# Designing a nanobody against a Bacteroidota glycosyl transferase domain

A tyrosine on a helical face of the target, touched by all three CDR loops of the starting nanobody, marked out this binding site. The target was a glycosyl transferase family 28 C-terminal domain-containing protein from unclassified Bacteroidota.

Target sequence: MDIYRNVAVISGLEPHRTILQERLLKLFARKAEKSLIVEGKPADTVRHRQIYGVDVVSHLDDTDLAFVLQNADNIYCRSGYSTLMDLYALGINRATLIPTPGQTEQEYLAEYFANKGFEVMKQWEV

Starting nanobody (114 residues): QVQLQESGGGLVQAGGSLRLSCAASGSLSRYDAFGWYRQAPGKQREFVAISFKPVEVYAGSVKGRFTISRDNAKNTVYLQMNSLEPEDTAVYYCNVGLNNVKYWGQGTQVTVSA

Predicted starting complex, target first:
């Protein structure tokens, strides 16, 4: 796995999964450093492509995901419990959390982790 | 197959307390997360509490009054509800999470009278 300074790990259902991906693509396309978006679309094989100079992969296994997250300067992800558990297990204490609109559990989890030094953005601010 | 059954609901006066129980099939140790949601008549289901070690998070309207806990020996998740208000009236649903999938109980009615 290459090292990416900007990494997004997207999860959850449509249409919000696609909406977030589109916004992060535009954000990452303006960055000088190498960027990766993990789509959260598991399949039999990993799909890899490049869009606007941003690497986009359908999914990563646990080993590759851990590697990209531990080497990233900037992490963007949802504030779901399973994603936050993964960050905790990897010792990652900084990320930008983007709760899924209308999912109050994710909103309250994001608020909790904002008090722990994480950044929080609403989806429409991305 | 995950089966959850809530109990302990009922009618209580404002200021009172209730403890909800949620009995799970199988061992609680297999689940990543435990939680409670509620739904008042005519409203969307709303988050109440979640626990996944070491994190406990509560909705703002219940923080300081409600406590989530569990007893692994009894395979039961609890919600202790203190200082109840009429606005807490709802059907309460427990849930457990495993591998980013939530499983839900049938619900128990809590009614708080003025």
């Amino acid at each position: 796995m290459d090292i990416y300074r900007n990494v997004a790990v997207i999860s959850g259902l449509e249409p919000h999964r696609t909406i977030l991906q589109e916004r992060l693509l535009k954000l990452f396309a303006r960055k000088a450093e190498k960027s990766l978006i993990v789509e959260g679309k598991p399949a039999d094989t990993v799909r890899h492509r490049q869009i606007y100079g941003v690497d986009v992969v359908s999914h990563l296994d646990d080993t590759d995901l851990a590697f990209v997250l531990q080497n990233a300067d900037n992490i963007y992800c949802r504030s779901g419990y399973s994603t936050l558990m993964d960050l905790y297990a990897l010792g990652i204490n900084r990320a930008t959390l983007i709760p899924t609109p209308g999912q109050t559990e994710q909103e309250y989890l994001a608020e909790y982790f904002a008090n722990k030094g994480f950044e929080v953005m609403k989806q429409w601010e991305v | 197959q995950v089966q959850l059954q809530e109990s302990g609901g009922g009618l209580v006066q404002a200021g009172g307390s209730l403890r909800l129980s949620c009995a799970a099939s199988g061992s609680l140790s297999r689940y990543d997360a435990f939680g409670w949601y509620r739904q008042a008549p005519g409203k969307q289901r709303e988050f109440v509490a979640i626990s996944f070690k070491p994190v406990e998070v509560y909705a703002g309207s219940v923080k300081g009054r409600f406590t989530i806990s569990r007893d692994n020996a009894k395979n039961t998740v609890y919600l202790q509800m203190n200082s109840l208000e009429p606005e807490d009236t709802a059907v309460y649903y427990c849930n457990v999470g495993l591998n980013n999938v939530k499983y839900w109980g049938q619900g128990t009615q809590v009614t708080v009278s003025a």

That residue, target Tyr81, shared the site with other aromatics, a few aliphatic side chains and several acids. Numbering runs sequentially along each chain, not by an antibody scheme. All structures and binding effects described here were computed, and none was measured at the bench.

Every mutation was in the nanobody. Each mutant was built from and compared with the current lead, initially the starting design.

## 1. Val55→Leu

Val55 in CDR2 rested against target Tyr112 and Phe113. With leucine, the modelled interface deteriorated sharply, and no reliable pose emerged. Leucine is also hydrophobic, so its longer reach or different branching may have been at fault.

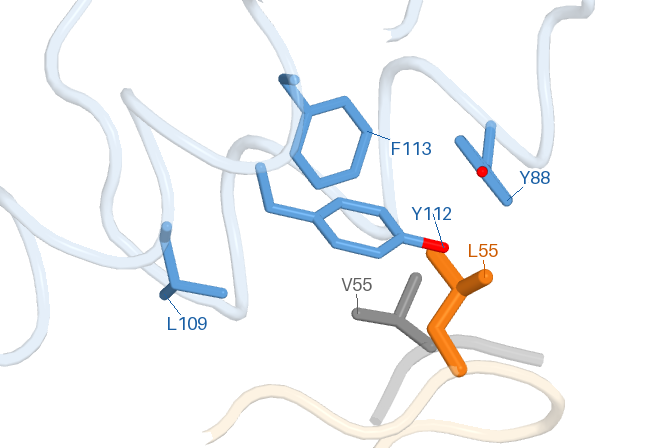
Val55→Leu overlaid on the lead's pose, with the old side chain gray, the new one orange, and target Tyr88, Leu109, Tyr112 and Phe113 blue. Only one of the repeated predictions is pictured each time, with dashes for its possible hydrogen bonds; some don't hold up in repeat predictions, and the text doesn't count them.

## 2. Val57→Phe

Val57, also in CDR2, nestled among target Tyr108, Leu109 and Tyr112. Phenylalanine was predicted to be strongly deleterious, leaving the complex uncertain. A ring was probably too large for the space that valine filled.

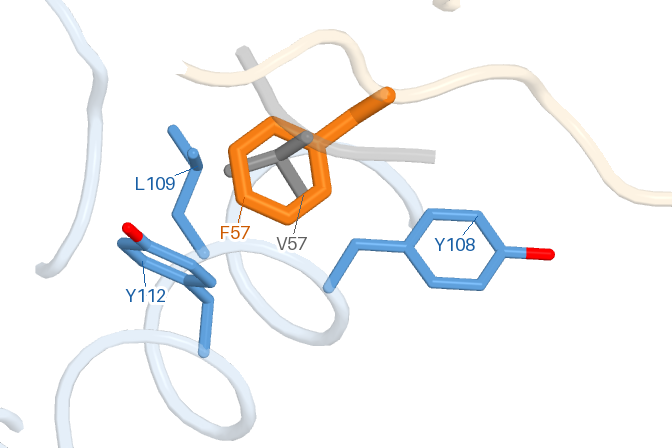
Val57→Phe with target Tyr108, Leu109 and Tyr112.

## 3. Phe52→Leu

Phe52 of CDR2 spanned target Tyr81, Met85 and Leu109. The modelled interaction got much weaker with leucine, and the nanobody could not be placed with confidence. This patch seemed to need a flat ring as well as hydrophobicity.

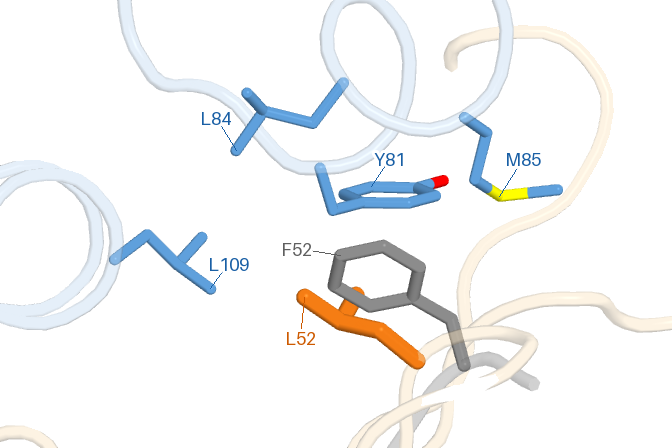
Phe52→Leu on the lead's pose, with target Tyr81, Leu84, Met85 and Leu109.

## 4. Pro54→Arg

Pro54 in CDR2 leaned on target Tyr88. Arginine made the modelled interface deteriorate severely, with no dependable pose. A long, charged side chain may have fitted this turn poorly.

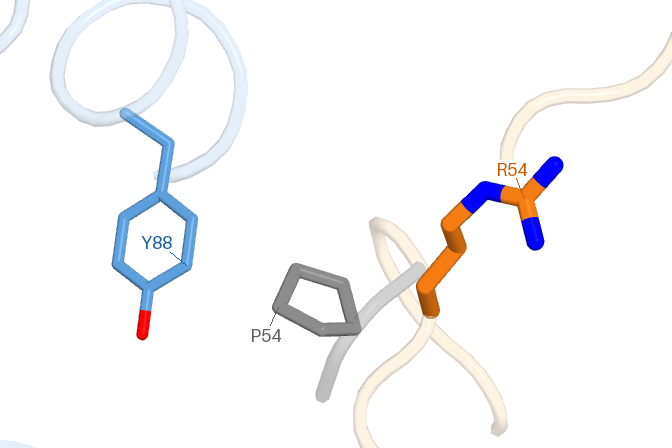
Pro54→Arg on the lead's pose, beside target Tyr88.

## 5. Asp32→Ser and Pro54→Gly

Asp32 in CDR1 touched target Met85, while Pro54 met target Tyr88. Shrinking both was predicted to be highly deleterious, and the binding mode became unclear. Lost packing or a floppier CDR2 could have contributed, but neither mutation was tested alone.

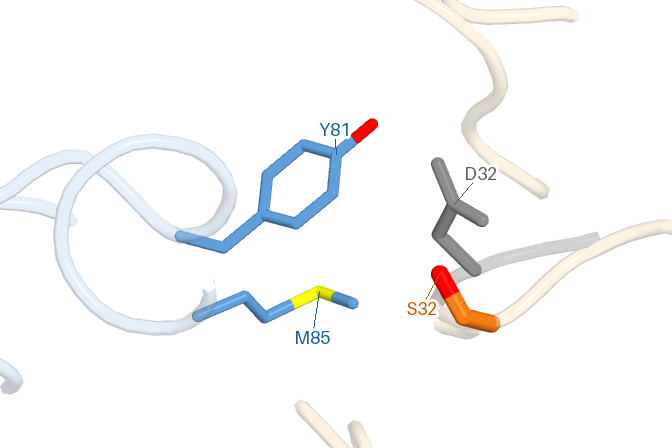
Asp32→Ser on the lead's pose, with target Tyr81 and Met85.

## 6. Tyr58→Asn

Tyr58 of CDR2 only grazed target Tyr108. The modelled interaction became far weaker with asparagine, and no trustworthy complex formed. So light a contact did not explain the loss, though the ring may have supported the nanobody's own structure.

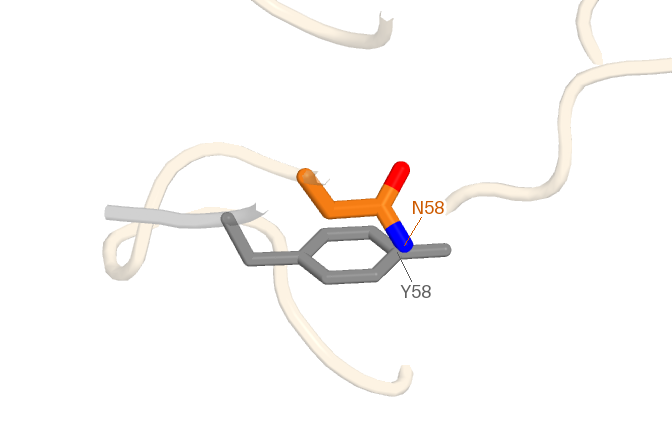
Tyr58→Asn, with no target residue near enough to be drawn.

## 7. Val57→Thr and Tyr58→Phe

This mutant added a hydroxyl where Val57 met target Tyr108, Leu109 and Tyr112, and removed one from Tyr58, which brushed target Tyr108. The modelled interface deteriorated greatly, leaving no settled pose. Burying threonine's polar group was a plausible cost, although the two mutations could not be separated.

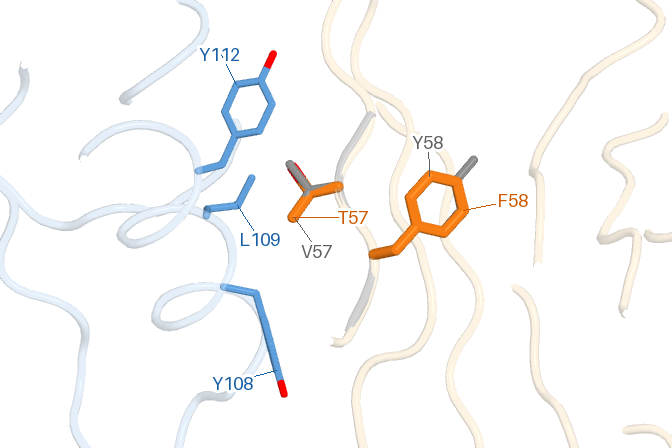
Val57→Thr and Tyr58→Phe on the lead's pose, with target Tyr108, Leu109 and Tyr112.

## 8. Pro54→Ile

Isoleucine replaced the proline that lay against target Tyr88. It was predicted to be very deleterious, and the docking was unreliable. As with arginine, added bulk may have been hard to accommodate.

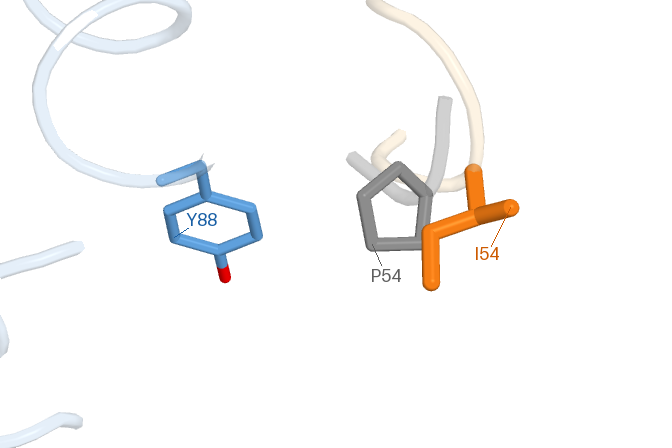
Pro54→Ile on the lead's pose, next to target Tyr88.

## 9. Asn99→Pro and Lys102→Asn

In CDR3, Asn99 skimmed target Tyr81 and Lys102 formed a salt bridge with target Glu105. The modelled interaction got much weaker, without a credible pose. Asparagine could not keep the charge pair and proline may have distorted the loop, so either could have been responsible.

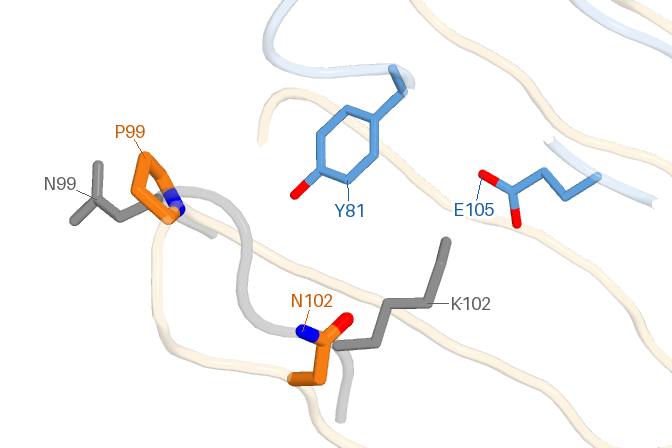
Asn99→Pro and Lys102→Asn on the lead's pose, with target Tyr81 and Glu105.

## 10. Val55→Ile and Gly97→Asp

Val55 contacted target Tyr112 and Phe113, and Gly97 in CDR3 had only a marginal contact with target Tyr81. The modelled interface deteriorated, though less drastically than in the earlier mutants.

Ile55 kept both aromatic partners and Asp97 pressed against target Tyr81, but nanobody Asp32 lost its contact with target Met85. Extra bulk at either position, or a new acid near an acidic surface, may have outweighed the added packing. The starting design remained the current lead.

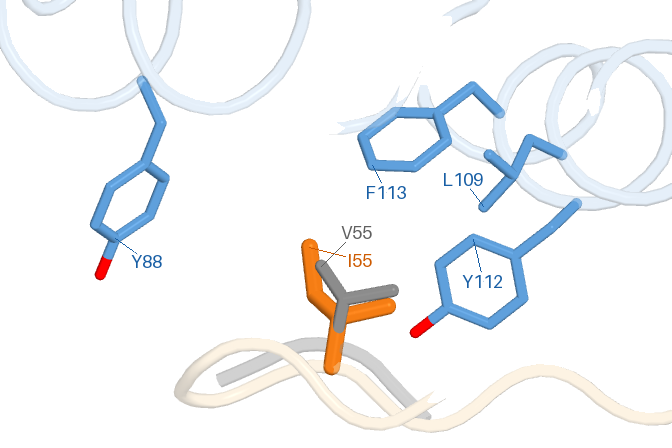
Val55→Ile with target Tyr88, Leu109, Tyr112 and Phe113.

## 11. Lys102→Arg

Lys102 of CDR3 paired with target Glu105. With arginine, the modelled interaction got stronger, and this mutant became the current lead.

Arg102 preserved the salt bridge and also lay against target Tyr81. Its broad, flat guanidinium group probably allowed one side chain to serve both an acid and an aromatic ring.

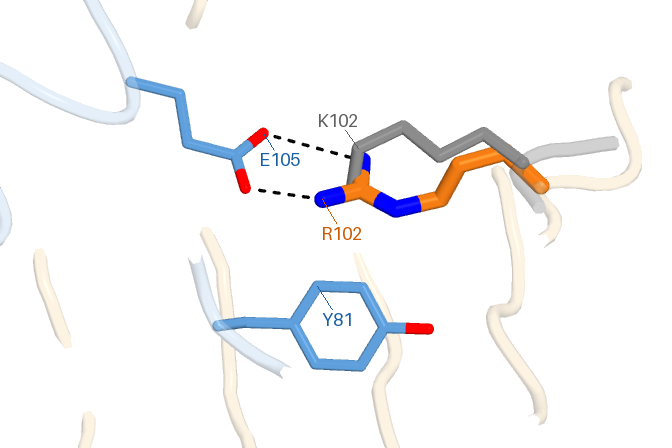
Lys102→Arg with target Tyr81 and Glu105.

## 12. Leu98→Thr and Asn99→Arg

Leu98 in CDR3 made a backbone hydrogen bond to target Tyr81, which Asn99 scarcely reached. The pair was predicted to be beneficial and joined Arg102 in the current lead.

Thr98 retained the hydrogen bond, which needed no particular side chain. Arg99 formed salt bridges with target Asp62 and Asp86 and packed against the latter. Framework Tyr37 also gained packing on target Glu105. Engaging two unused acids was the likeliest source of the gain, but Arg99 was not tested without Thr98.

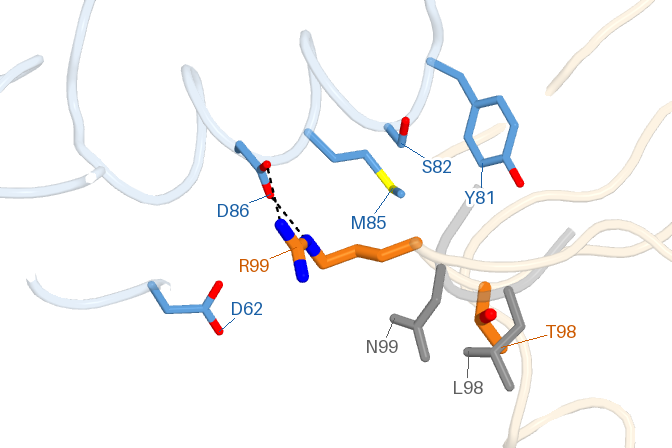
Leu98→Thr and Asn99→Arg with target Asp62, Tyr81, Ser82, Met85 and Asp86.

## 13. Phe52→Tyr and Arg99→Thr

In the current lead, Phe52 touched target Tyr81, Leu84, Met85 and Leu109, while Arg99 bridged target Asp62 and Asp86. The modelled interface deteriorated heavily, and the pose became doubtful. Threonine could not form those salt bridges, and tyrosine brought a hydroxyl to a nonpolar patch; their separate costs were unknown.

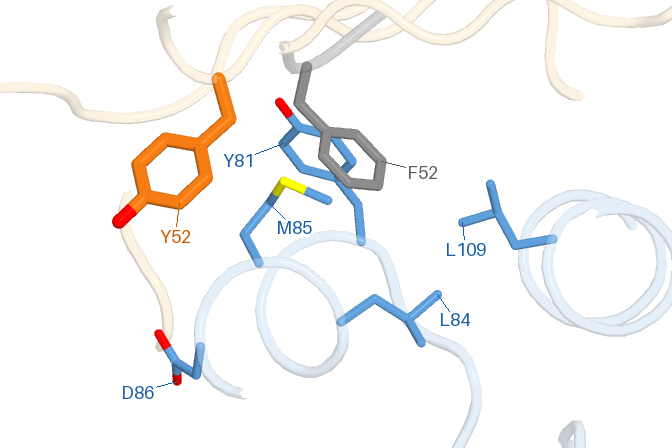
Phe52→Tyr with target Tyr81, Leu84, Met85, Asp86 and Leu109.

## 14. Asp32→Asn and Pro54→Thr

Asp32 sat against target Met85, and Pro54 against target Tyr88. The combination was predicted to be neutral, so the current lead was kept.

Asn32 still touched target Met85, suggesting that this contact did not need a charge. Thr54 had no consistent partner, but nanobody Phe52 gained a contact with target Phe113, perhaps compensating.

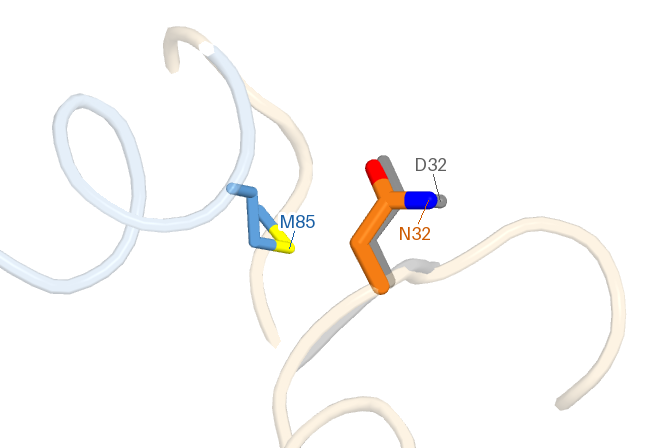
Asp32→Asn beside target Met85.

## 15. Ile50→Tyr

Ile50 of CDR2 abutted target Tyr81. Tyrosine made the modelled interaction far weaker, with no well-defined complex. The larger ring probably crowded the middle of the interface.

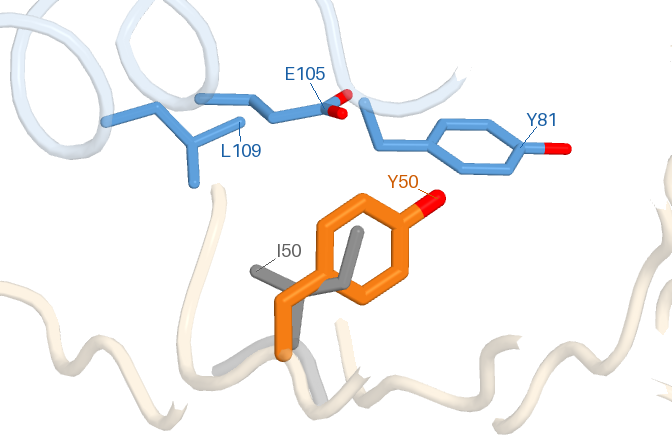
Ile50→Tyr with target Tyr81, Glu105 and Leu109.

## 16. Phe52→Arg and Arg102→Glu

Phe52 covered the patch around target Leu84 and Met85, and Arg102 engaged target Tyr81 and Glu105. This mutant was predicted to be severely deleterious and lacked a reliable pose. Burying a charge at position 52 or setting Glu102 opposite a target acid could each have caused that.

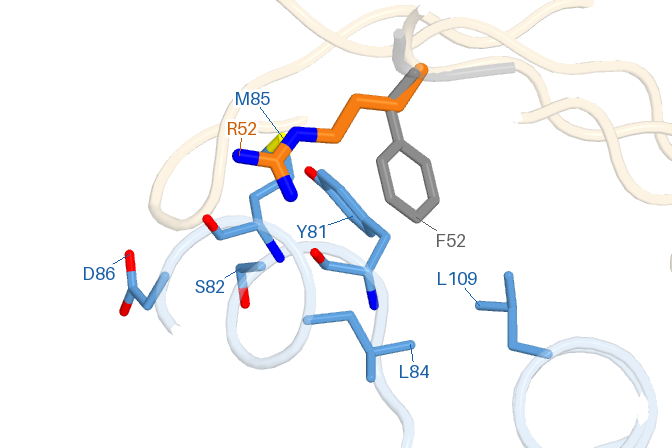
Phe52→Arg on the lead's pose, with target residues including Tyr81, Leu84, Met85 and Leu109.

## 17. Phe52→Asn and Ala59→Pro

Phe52 filled the same patch, and Ala59 in CDR2 lay on target Tyr108. The modelled interface deteriorated steeply, and placement was uncertain. Asparagine offered little nonpolar surface, while proline may have disturbed the backbone hydrogen bond from neighbouring Gly60 to target Tyr108. Neither effect was isolated.

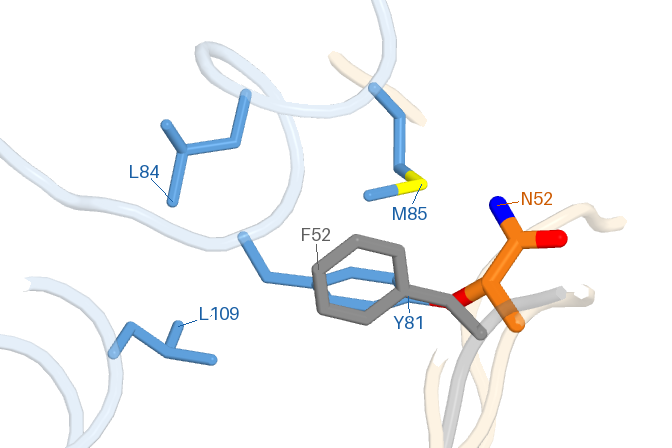
Phe52→Asn with target Tyr81, Leu84, Met85 and Leu109.

## 18. Phe52→Glu

Glutamate alone replaced the ring that met target Tyr81, Leu84, Met85 and Leu109. The modelled interaction got much weaker, and no convincing pose remained. An acid probably suited neither these nonpolar neighbours nor nearby target Glu105.

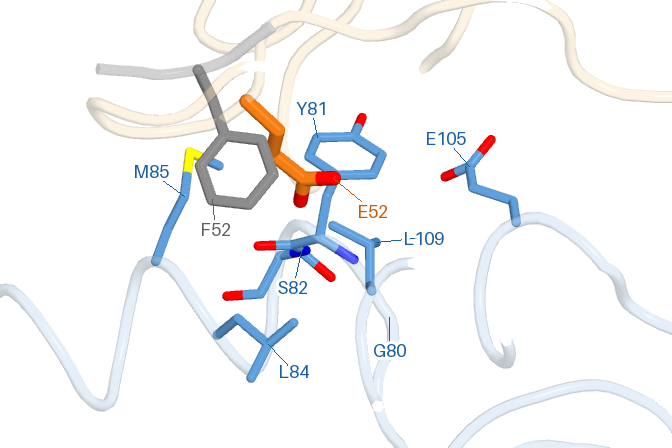
Phe52→Glu on the lead's pose, with target residues including Tyr81, Leu84, Met85, Glu105 and Leu109.

## 19. Pro54→Thr

This mutant changed only the proline resting on target Tyr88. It was predicted to be neutral and was not carried forward.

Thr54 only brushed target Tyr112, but nanobody Lys53 took over the contact with target Tyr88, and Phe52 reached target Phe113. The loop apparently adjusted around a compact residue. The contacts did not establish why arginine and isoleucine had fared so much worse, and those were tested on an earlier lead.

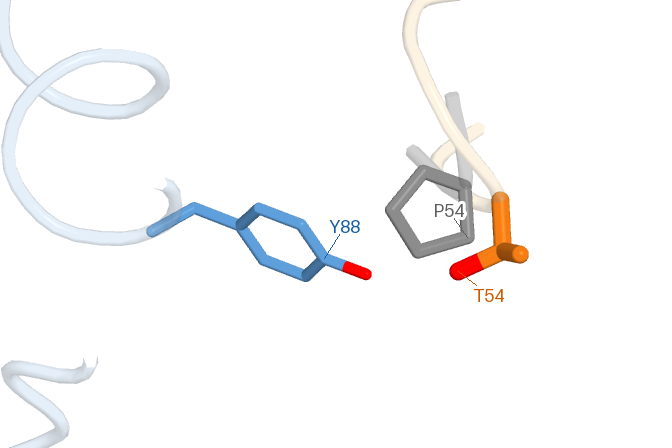
Pro54→Thr with target Tyr88.

## The final design and what the target wants

The best design was mutant 12, carrying Leu98→Thr, Asn99→Arg and Lys102→Arg. Its modelled interface was confidently placed and improved on the starting one.

Final nanobody: QVQLQESGGGLVQAGGSLRLSCAASGSLSRYDAFGWYRQAPGKQREFVAISFKPVEVYAGSVKGRFTISRDNAKNTVYLQMNSLEPEDTAVYYCNVGTRNVRYWGQGTQVTVSA

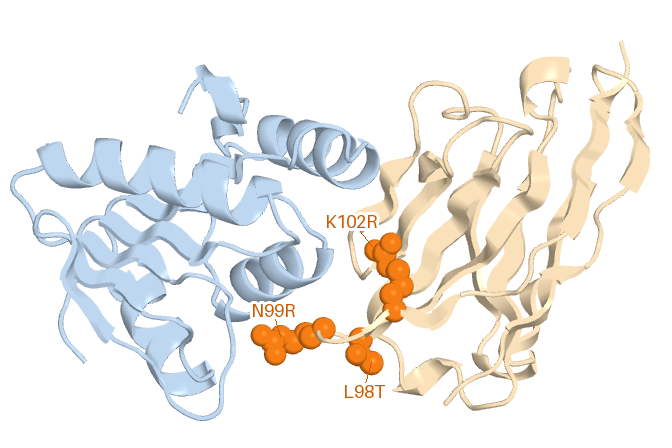
The final complex, with the target pale blue, the nanobody pale orange, and side chains that differ from the start as orange spheres.

The predictions favored a closely fitted hydrophobic CDR2. Phe52 covered target Tyr81, Leu84, Met85 and Leu109, Ile50 adjoined target Tyr81, and the small Val55 and Val57 met the aromatic stretch of target Tyr108, Tyr112 and Phe113. Every mutant altering one of these four positions fared worse, as did both that altered Tyr58. Position 54 accepted proline or threonine, and position 32 appeared to accept aspartate or asparagine.

In CDR3, the predictions favored arginines facing the target's acids: Arg102 at Glu105 and Tyr81, and Arg99, introduced with Thr98, at Asp62 and Asp86. Framework Tyr37, Phe47 and Gly60 completed the interface around target Thr104, Glu105 and Tyr108, but were never varied.

The modelling argued against replacing Phe52, enlarging the aliphatic side chains of CDR2, or putting bulky residues at position 54. Less certainly, since the evidence came from paired mutations, it also argued against removing positive charges from CDR3 or adding acids there.